# Tuning a nanobody against a muconolactone isomerase domain

The target is a muconolactone isomerase domain-containing protein from Actinomycetota, and the binder is a nanobody. Every structure here is predicted, and every binding outcome is computed from those structures rather than measured.

Target sequence: MLFFVRFDVTQPATVPNADLVETWKREAEAAIGAIEAGAVKHLWKVAGQRVVLAVVDLPTPEDLDRALGGLPIIREMGSGVRTEAVPIYEYTTFAEDLMGGVHGP

Starting nanobody, numbered sequentially rather than by an antibody scheme: QVQLVESGGGLVQPGGSLRLSCAASGSISDFSLIGWYRQAPGEQRESVASMWGNGLTSYADSVKGRFTISRDNAKNTVALQMNSLKPEDTAVYYCHARGYLDGEFLKYWGQGTQVTVSS

Structure prediction before any mutation:
Amino acid sequence: MLFFVRFDVTQPATVPNADLVETWKREAEAAIGAIEAGAVKHLWKVAGQRVVLAVVDLPTPEDLDRALGGLPIIREMGSGVRTEAVPIYEYTTFAEDLMGGVHGP
Amino acid sequence: QVQLVESGGGLVQPGGSLRLSCAASGSISDFSLIGWYRQAPGEQRESVASMWGNGLTSYADSVKGRFTISRDNAKNTVALQMNSLKPEDTAVYYCHARGYLDGEFLKYWGQGTQVTVSS
């Protein structure tokens, strides 16, 4: 099951920039490993913003929550991280369903 | 520095099973990822199965439902149970660990263990 995920990172006023950078180094290492393992299909850093966009492949929404809860940046700076997630699927699957007479939203 | 040593490779018939083991000289709980890669002759090394620091697992599509990764923190080992083996599973299998530890980005590879699936 694919999810599109947006992470917005806000540096809390009580957190020095150096501590944010150290946390994000741990986060980045975990994320690169997830890409190599195939769990993260796409990962983008938004230029000039503390925003990351991802496409992740996990079996269930519960598995998404478990994966997010294990991320260094969420564990260490959780109140400073806003996460939005939506389930997605291949457009070609939707198009094939249309051609077969199946009409979803 | 951590050393990774694989064992359990060998020759097996199609449909057979093998269990690979990776022993680590240091704690594996400190790494963000530990897992298994494989490389067949003339091919690029590919991820097979991975376990994250939080216990989440991921598998290559070609091995899903046949292979299972597990960890024994008391023995400081990670294992790969390989069932329903096919000739295309023939490769050298490598244990891999990675993380950001003590201010450094670290990657470790084992020496590899040969798995051959042939009648």

The nanobody sits mainly along a target helix spanning E22 to A37. In CDR3, R98 forms salt bridges with the target's E29 and E36, the G99 backbone hydrogen-bonds to E29, and Y100 and F105 rest near K25. In CDR1, S32 hydrogen-bonds to E29 and L33 covers the target's G33. In CDR2, W52 lies on the target's A34 and A37, while N54 and L56 reach a second helix at R66, A67 and G70.

Each mutant is compared with the reference, the best design up to that point. All substitutions are in the nanobody.

## 1. G99L

Predicted affinity falls sharply with G99L. G99 hydrogen-bonds through its backbone to the target's E29, whereas the leucine mutant cannot be placed reliably on the target. A side chain may crowd this close approach or distort CDR3.

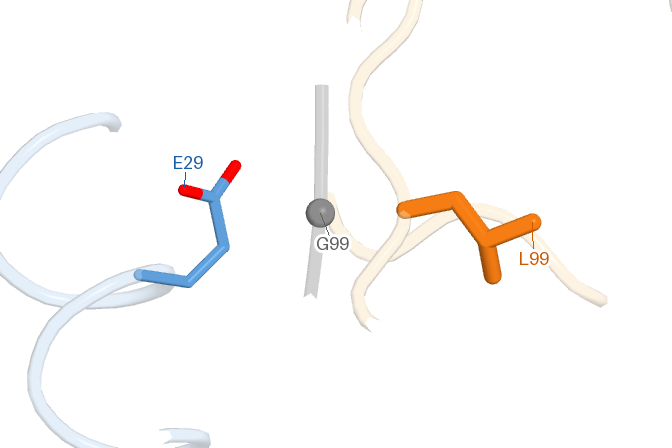
G99L near the target's E29, with the old side chain gray, the new one orange and target residues blue. Throughout, dashed lines are the polar contacts of just the one model drawn; the text goes by what most predictions agree on, which may be fewer bonds.

## 2. R98V

R98V is highly detrimental to predicted binding. The arginine pairs with the target's E29 and E36 and lies against G33. Valine has neither the reach nor the charge for those salt bridges, which may be why no convincing complex emerges.

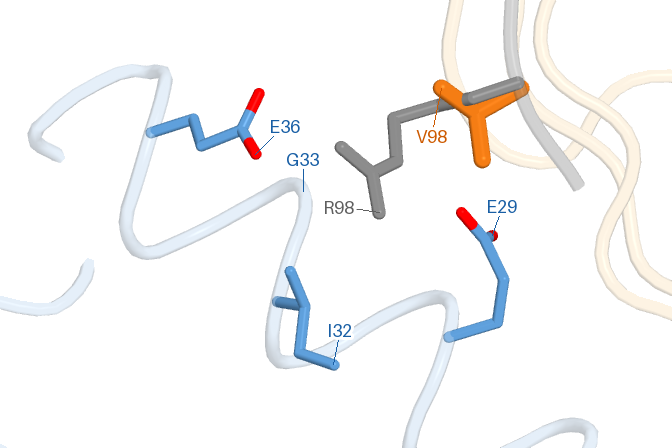
R98V laid onto the earlier design's pose, with the target's E29, I32, G33 and E36.

## 3. Y100R

With Y100R, the nanobody is expected to bind far more loosely, and its position becomes uncertain. Y100 hydrogen-bonds to the target's E22 and lies across E22, K25, R26 and E29. Arginine could pair with a glutamate, but probably fits this surface less well than a flat ring.

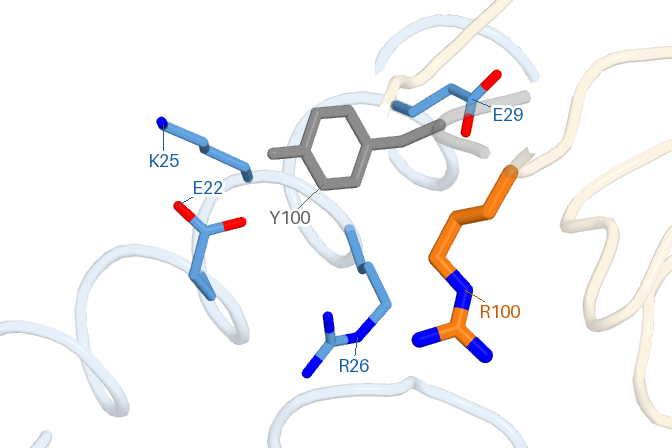
Y100R beside the target's E22, K25, R26 and E29.

## 4. G53P

G53P should bind more tightly than the reference, according to the prediction. Neither residue makes a lasting target contact at this CDR2 position, and neighboring N54 loses its contact with the target's G70. The contacts do not explain the gain, though proline may stiffen the loop in a useful shape. G53P joins the reference.

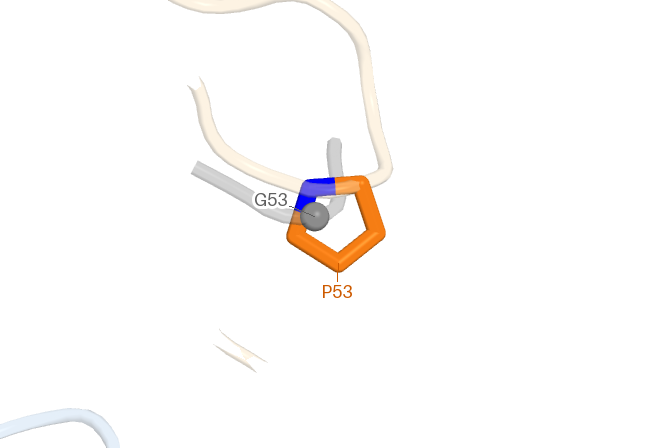
G53P, with no target residue close enough to be drawn.

## 5. L33I

Next to the reference, L33I is predicted to bind worse. Both side chains cover the target's G33, so the contacts offer no clear cause. Isoleucine branches closer to the backbone and may sit less snugly on the flat patch that glycine leaves on the helix.

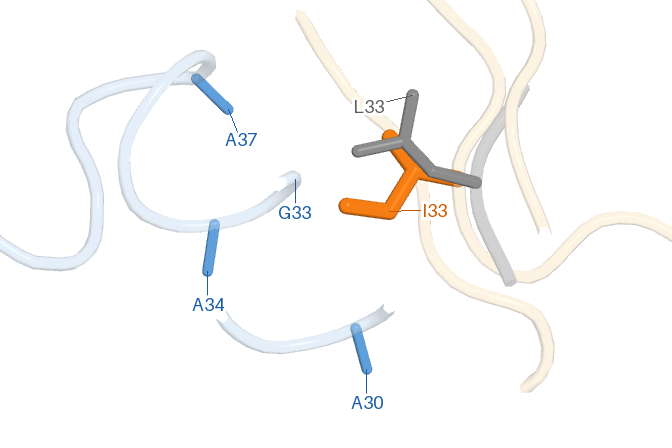
L33I beside the target's A30, G33, A34 and A37.

## 6. R98K

The R98K mutant falls far short of the reference in predicted binding. Arginine bridges the target's E29 and E36, but lysine yields no dependable binding arrangement despite keeping the charge. Spanning both glutamates probably takes arginine's longer reach and broad guanidinium group.

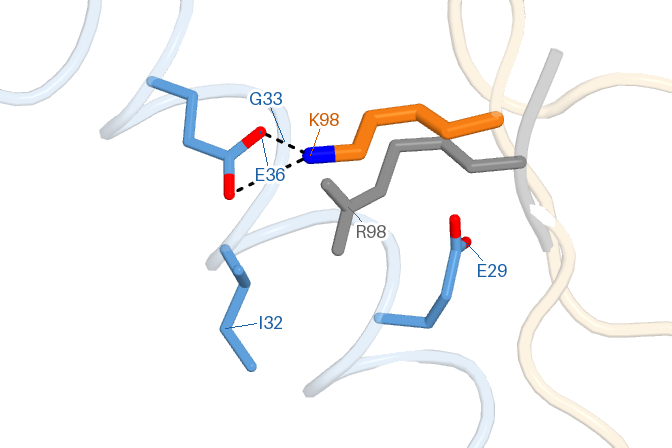
R98K beside the target's E29, I32, G33 and E36.

## 7. G99S

Computed affinity drops steeply with G99S. The complex, which had a backbone hydrogen bond from G99 to the target's E29, is no longer well defined. Since small serine fares as poorly as leucine, the loop likely needs glycine's lack of a side chain or its backbone freedom.

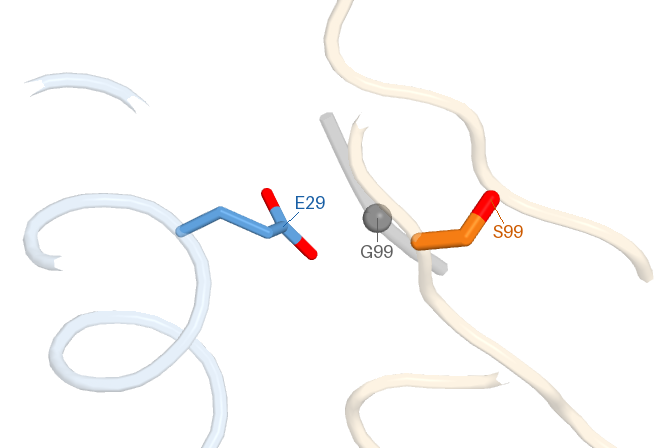
G99S near the target's E29.

## 8. Y100D

For predicted binding, Y100D is very harmful, leaving no trustworthy placement. Aspartate is too short to replace the ring's contact with the target's E22, K25, R26 and E29. As with arginine, adding a charge does not appear to make up for losing the ring.

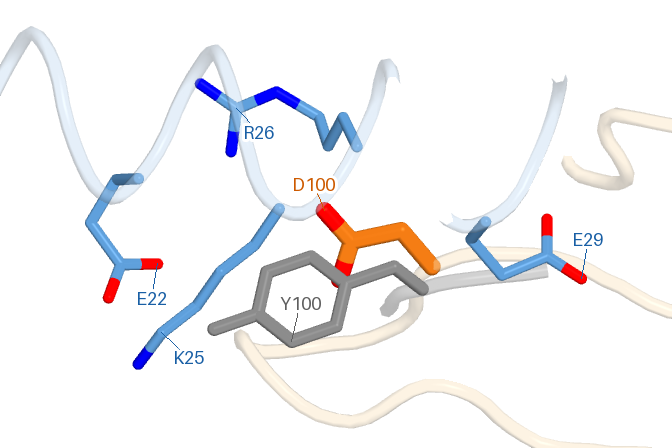
Y100D laid onto the earlier design's pose, with the target's E22, K25, R26 and E29.

## 9. Y100S

Carrying Y100S, the nanobody binds much more loosely in the model and finds no settled position. Serine retains a hydroxyl but is unlikely to reach the target's E22 or cover K25 and R26. All three replacements suggest that tyrosine's size and shape matter.

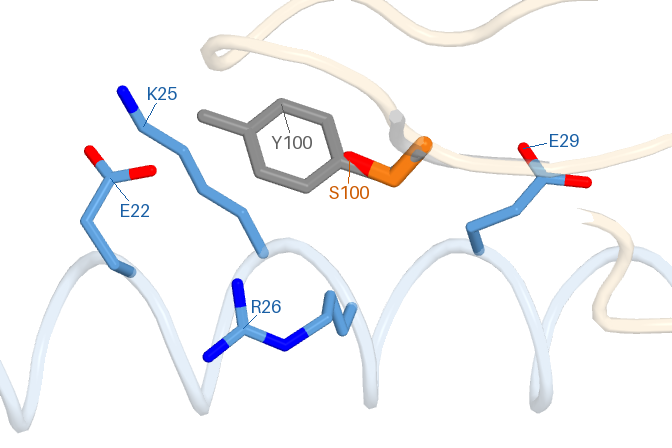
Y100S beside the target's E22, K25, R26 and E29.

## 10. L56I

L56I is expected to bind less tightly than the reference. In CDR2, leucine touches the target's A67, while isoleucine adds D63 and R66, and nearby P53 meets G70. However, the nanobody's S58 loses a hydrogen bond that it makes in the reference to the target's A37 backbone. The loop may shift in a way that costs more than the added contacts return.

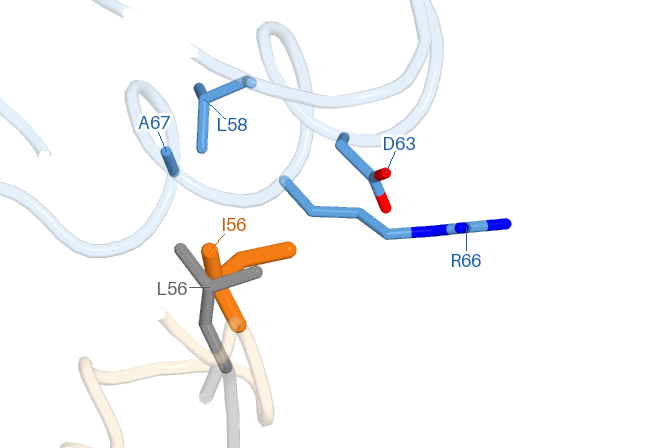
L56I beside the target's L58, D63, R66 and A67.

## 11. W52F

Compared with the reference, W52F binds better in the prediction. Tryptophan rests on the target's A34 and A37, and phenylalanine keeps only A34. Fewer contacts do not account for a gain, but the smaller ring may settle more easily against these alanines. W52F is carried forward with G53P.

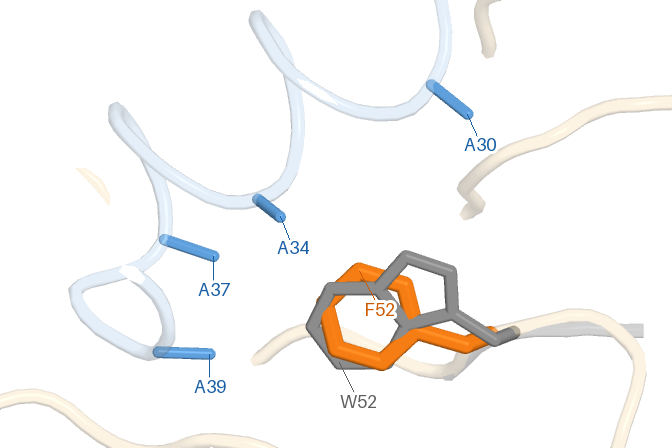
W52F beside the target's A30, A34, A37 and A39.

## 12. L33Y

The L33Y mutant is predicted to underperform the reference badly. Leucine fits against the target's G33, whereas tyrosine leaves the complex unresolved. With the helix so close, a rigid ring probably holds the two proteins apart.

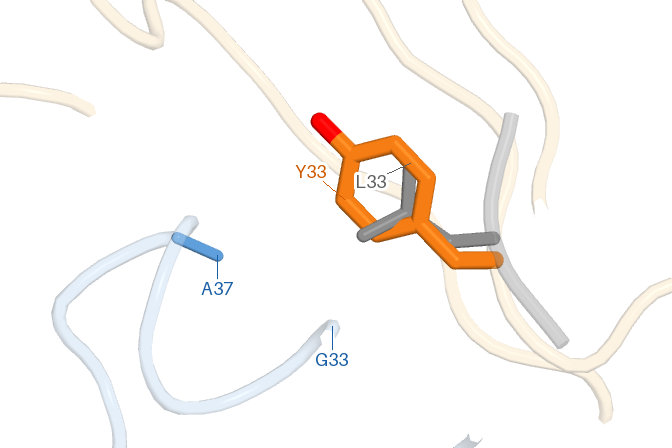
L33Y beside the target's G33 and A37.

## 13. L33W

Modelled affinity decreases greatly with L33W. Leucine's contact with the target's G33 again gives way to an uncertain arrangement. Together with the milder loss for isoleucine, this suggests a tight space that is sensitive to both size and shape.

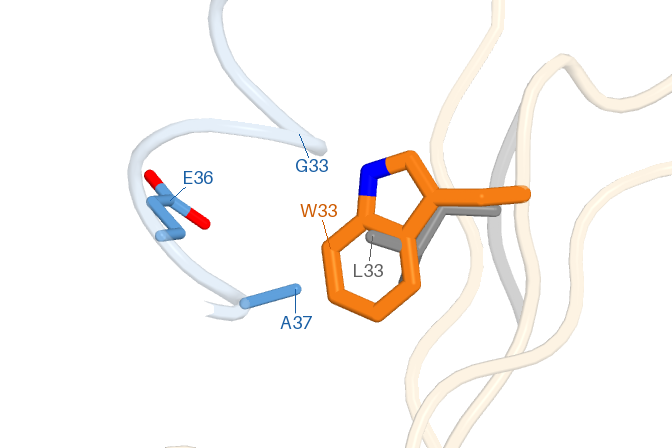
L33W beside the target's G33, E36 and A37.

## 14. S58Y

S58Y is beneficial for predicted binding. In CDR2, serine offers only a hydrogen bond to the target's A37 backbone. Tyrosine lies against A37, G38, A39 and D57, and hydrogen-bonds to D57 and the G38 backbone. The nanobody's framework residue S47 also comes to touch A37. The ring probably helps by covering the small residues where the helix turns into a loop, while still serving polar partners. S58Y enters the reference.

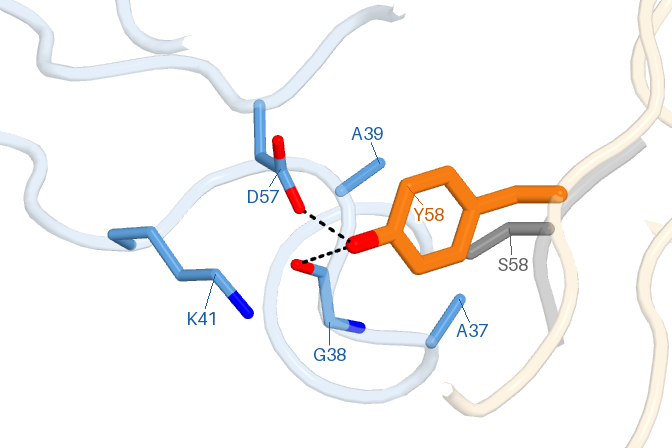
S58Y beside the target's A37, G38, A39, K41 and D57.

## 15. K107Q

With K107Q, the nanobody is predicted to bind about as before. This CDR3 lysine only grazes the target's E36, and glutamine makes no persistent contact, so the charge seems to contribute little. The nanobody's Y58 gains a hydrogen bond to the target's K41 without a clear benefit. The reference keeps K107.

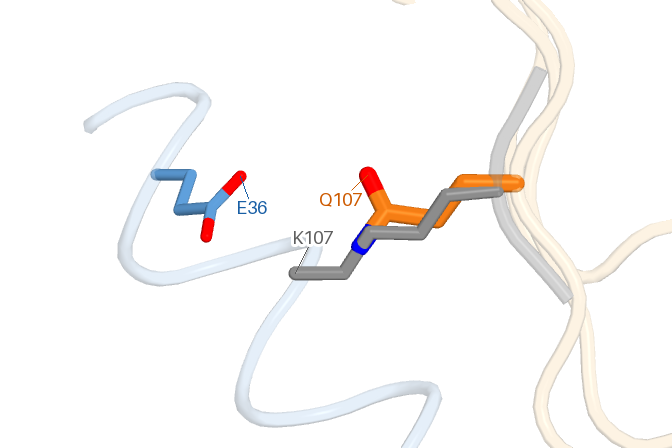
K107Q near the target's E36.

## 16. Y58D

By the prediction, Y58D should bind less tightly than the reference. Aspartate touches only the target's A39, giving up tyrosine's wider coverage and hydrogen bonds, and its charge may be repelled by the target's D57. New contacts from the nanobody's S47 to the A37 backbone and from F52 to A39 apparently do not compensate.

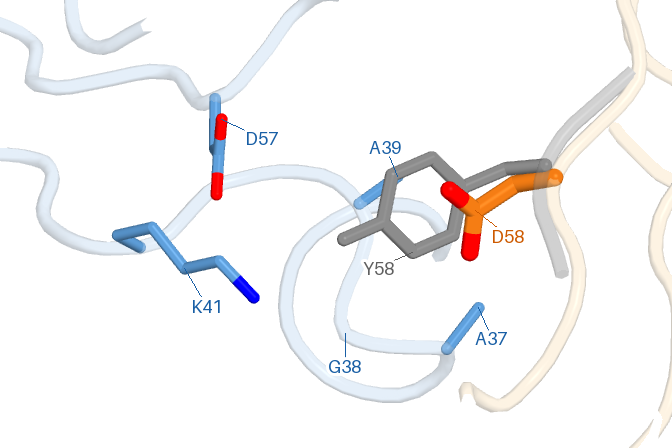
Y58D beside the target's A37, G38, A39, K41 and D57.

## 17. R98N

Relative to the reference, R98N is computed to bind worse. Arginine forms salt bridges with the target's E29 and E36 and lies against I32 and G33, while asparagine only hydrogen-bonds to E36. The nanobody's K107 now pairs with E36, and L56 touches the target's D63. These contacts may soften the loss, as may the reference's newer substitutions, which the valine and lysine mutants lacked. R98 stays.

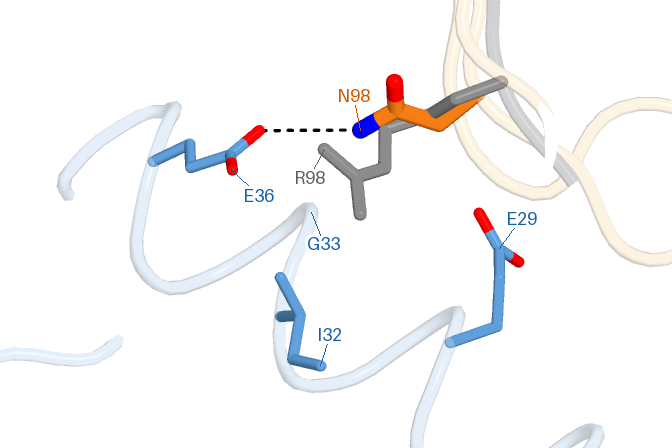
R98N beside the target's E29, I32, G33 and E36.

## The resulting design

The best design is W52F/G53P/S58Y, with all three substitutions in CDR2. It is predicted to bind far better than the starting nanobody, through a confidently modelled interface.

Its sequence: QVQLVESGGGLVQPGGSLRLSCAASGSISDFSLIGWYRQAPGEQRESVASMFPNGLTYYADSVKGRFTISRDNAKNTVALQMNSLKPEDTAVYYCHARGYLDGEFLKYWGQGTQVTVSS

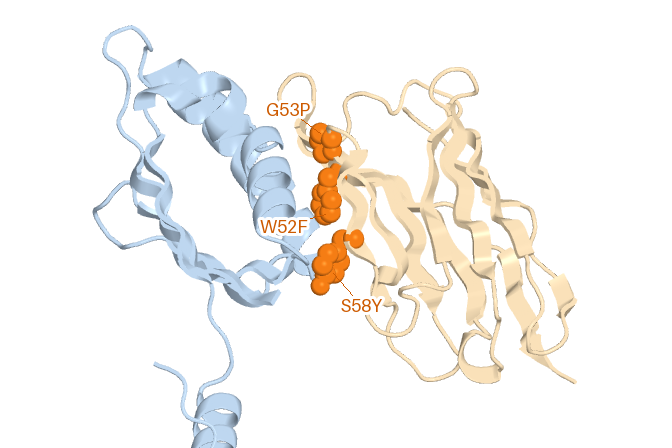
The whole final complex, with the target pale blue, the nanobody pale orange and side chains that differ from the start as orange spheres.

## What this target wants

The predictions favor keeping the nanobody's CDR3 core: arginine at 98 to span the target's E29 and E36, glycine at 99 for a close backbone approach to E29, and tyrosine at 100 across E22, K25 and R26. They also favor leucine at 33 over the target's G33. Even conservative substitutions at 98 and 99, or large rings at 33, are costly.

The predicted gains lie in CDR2: phenylalanine at 52 against the target's A34, proline at 53, and tyrosine at 58 to cover A37 to A39 and hydrogen-bond to G38 and D57. Position 107 tolerates glutamine. The models argue against isoleucine at 33 or 56 and against aspartate at 58, close to the target's own acidic D57.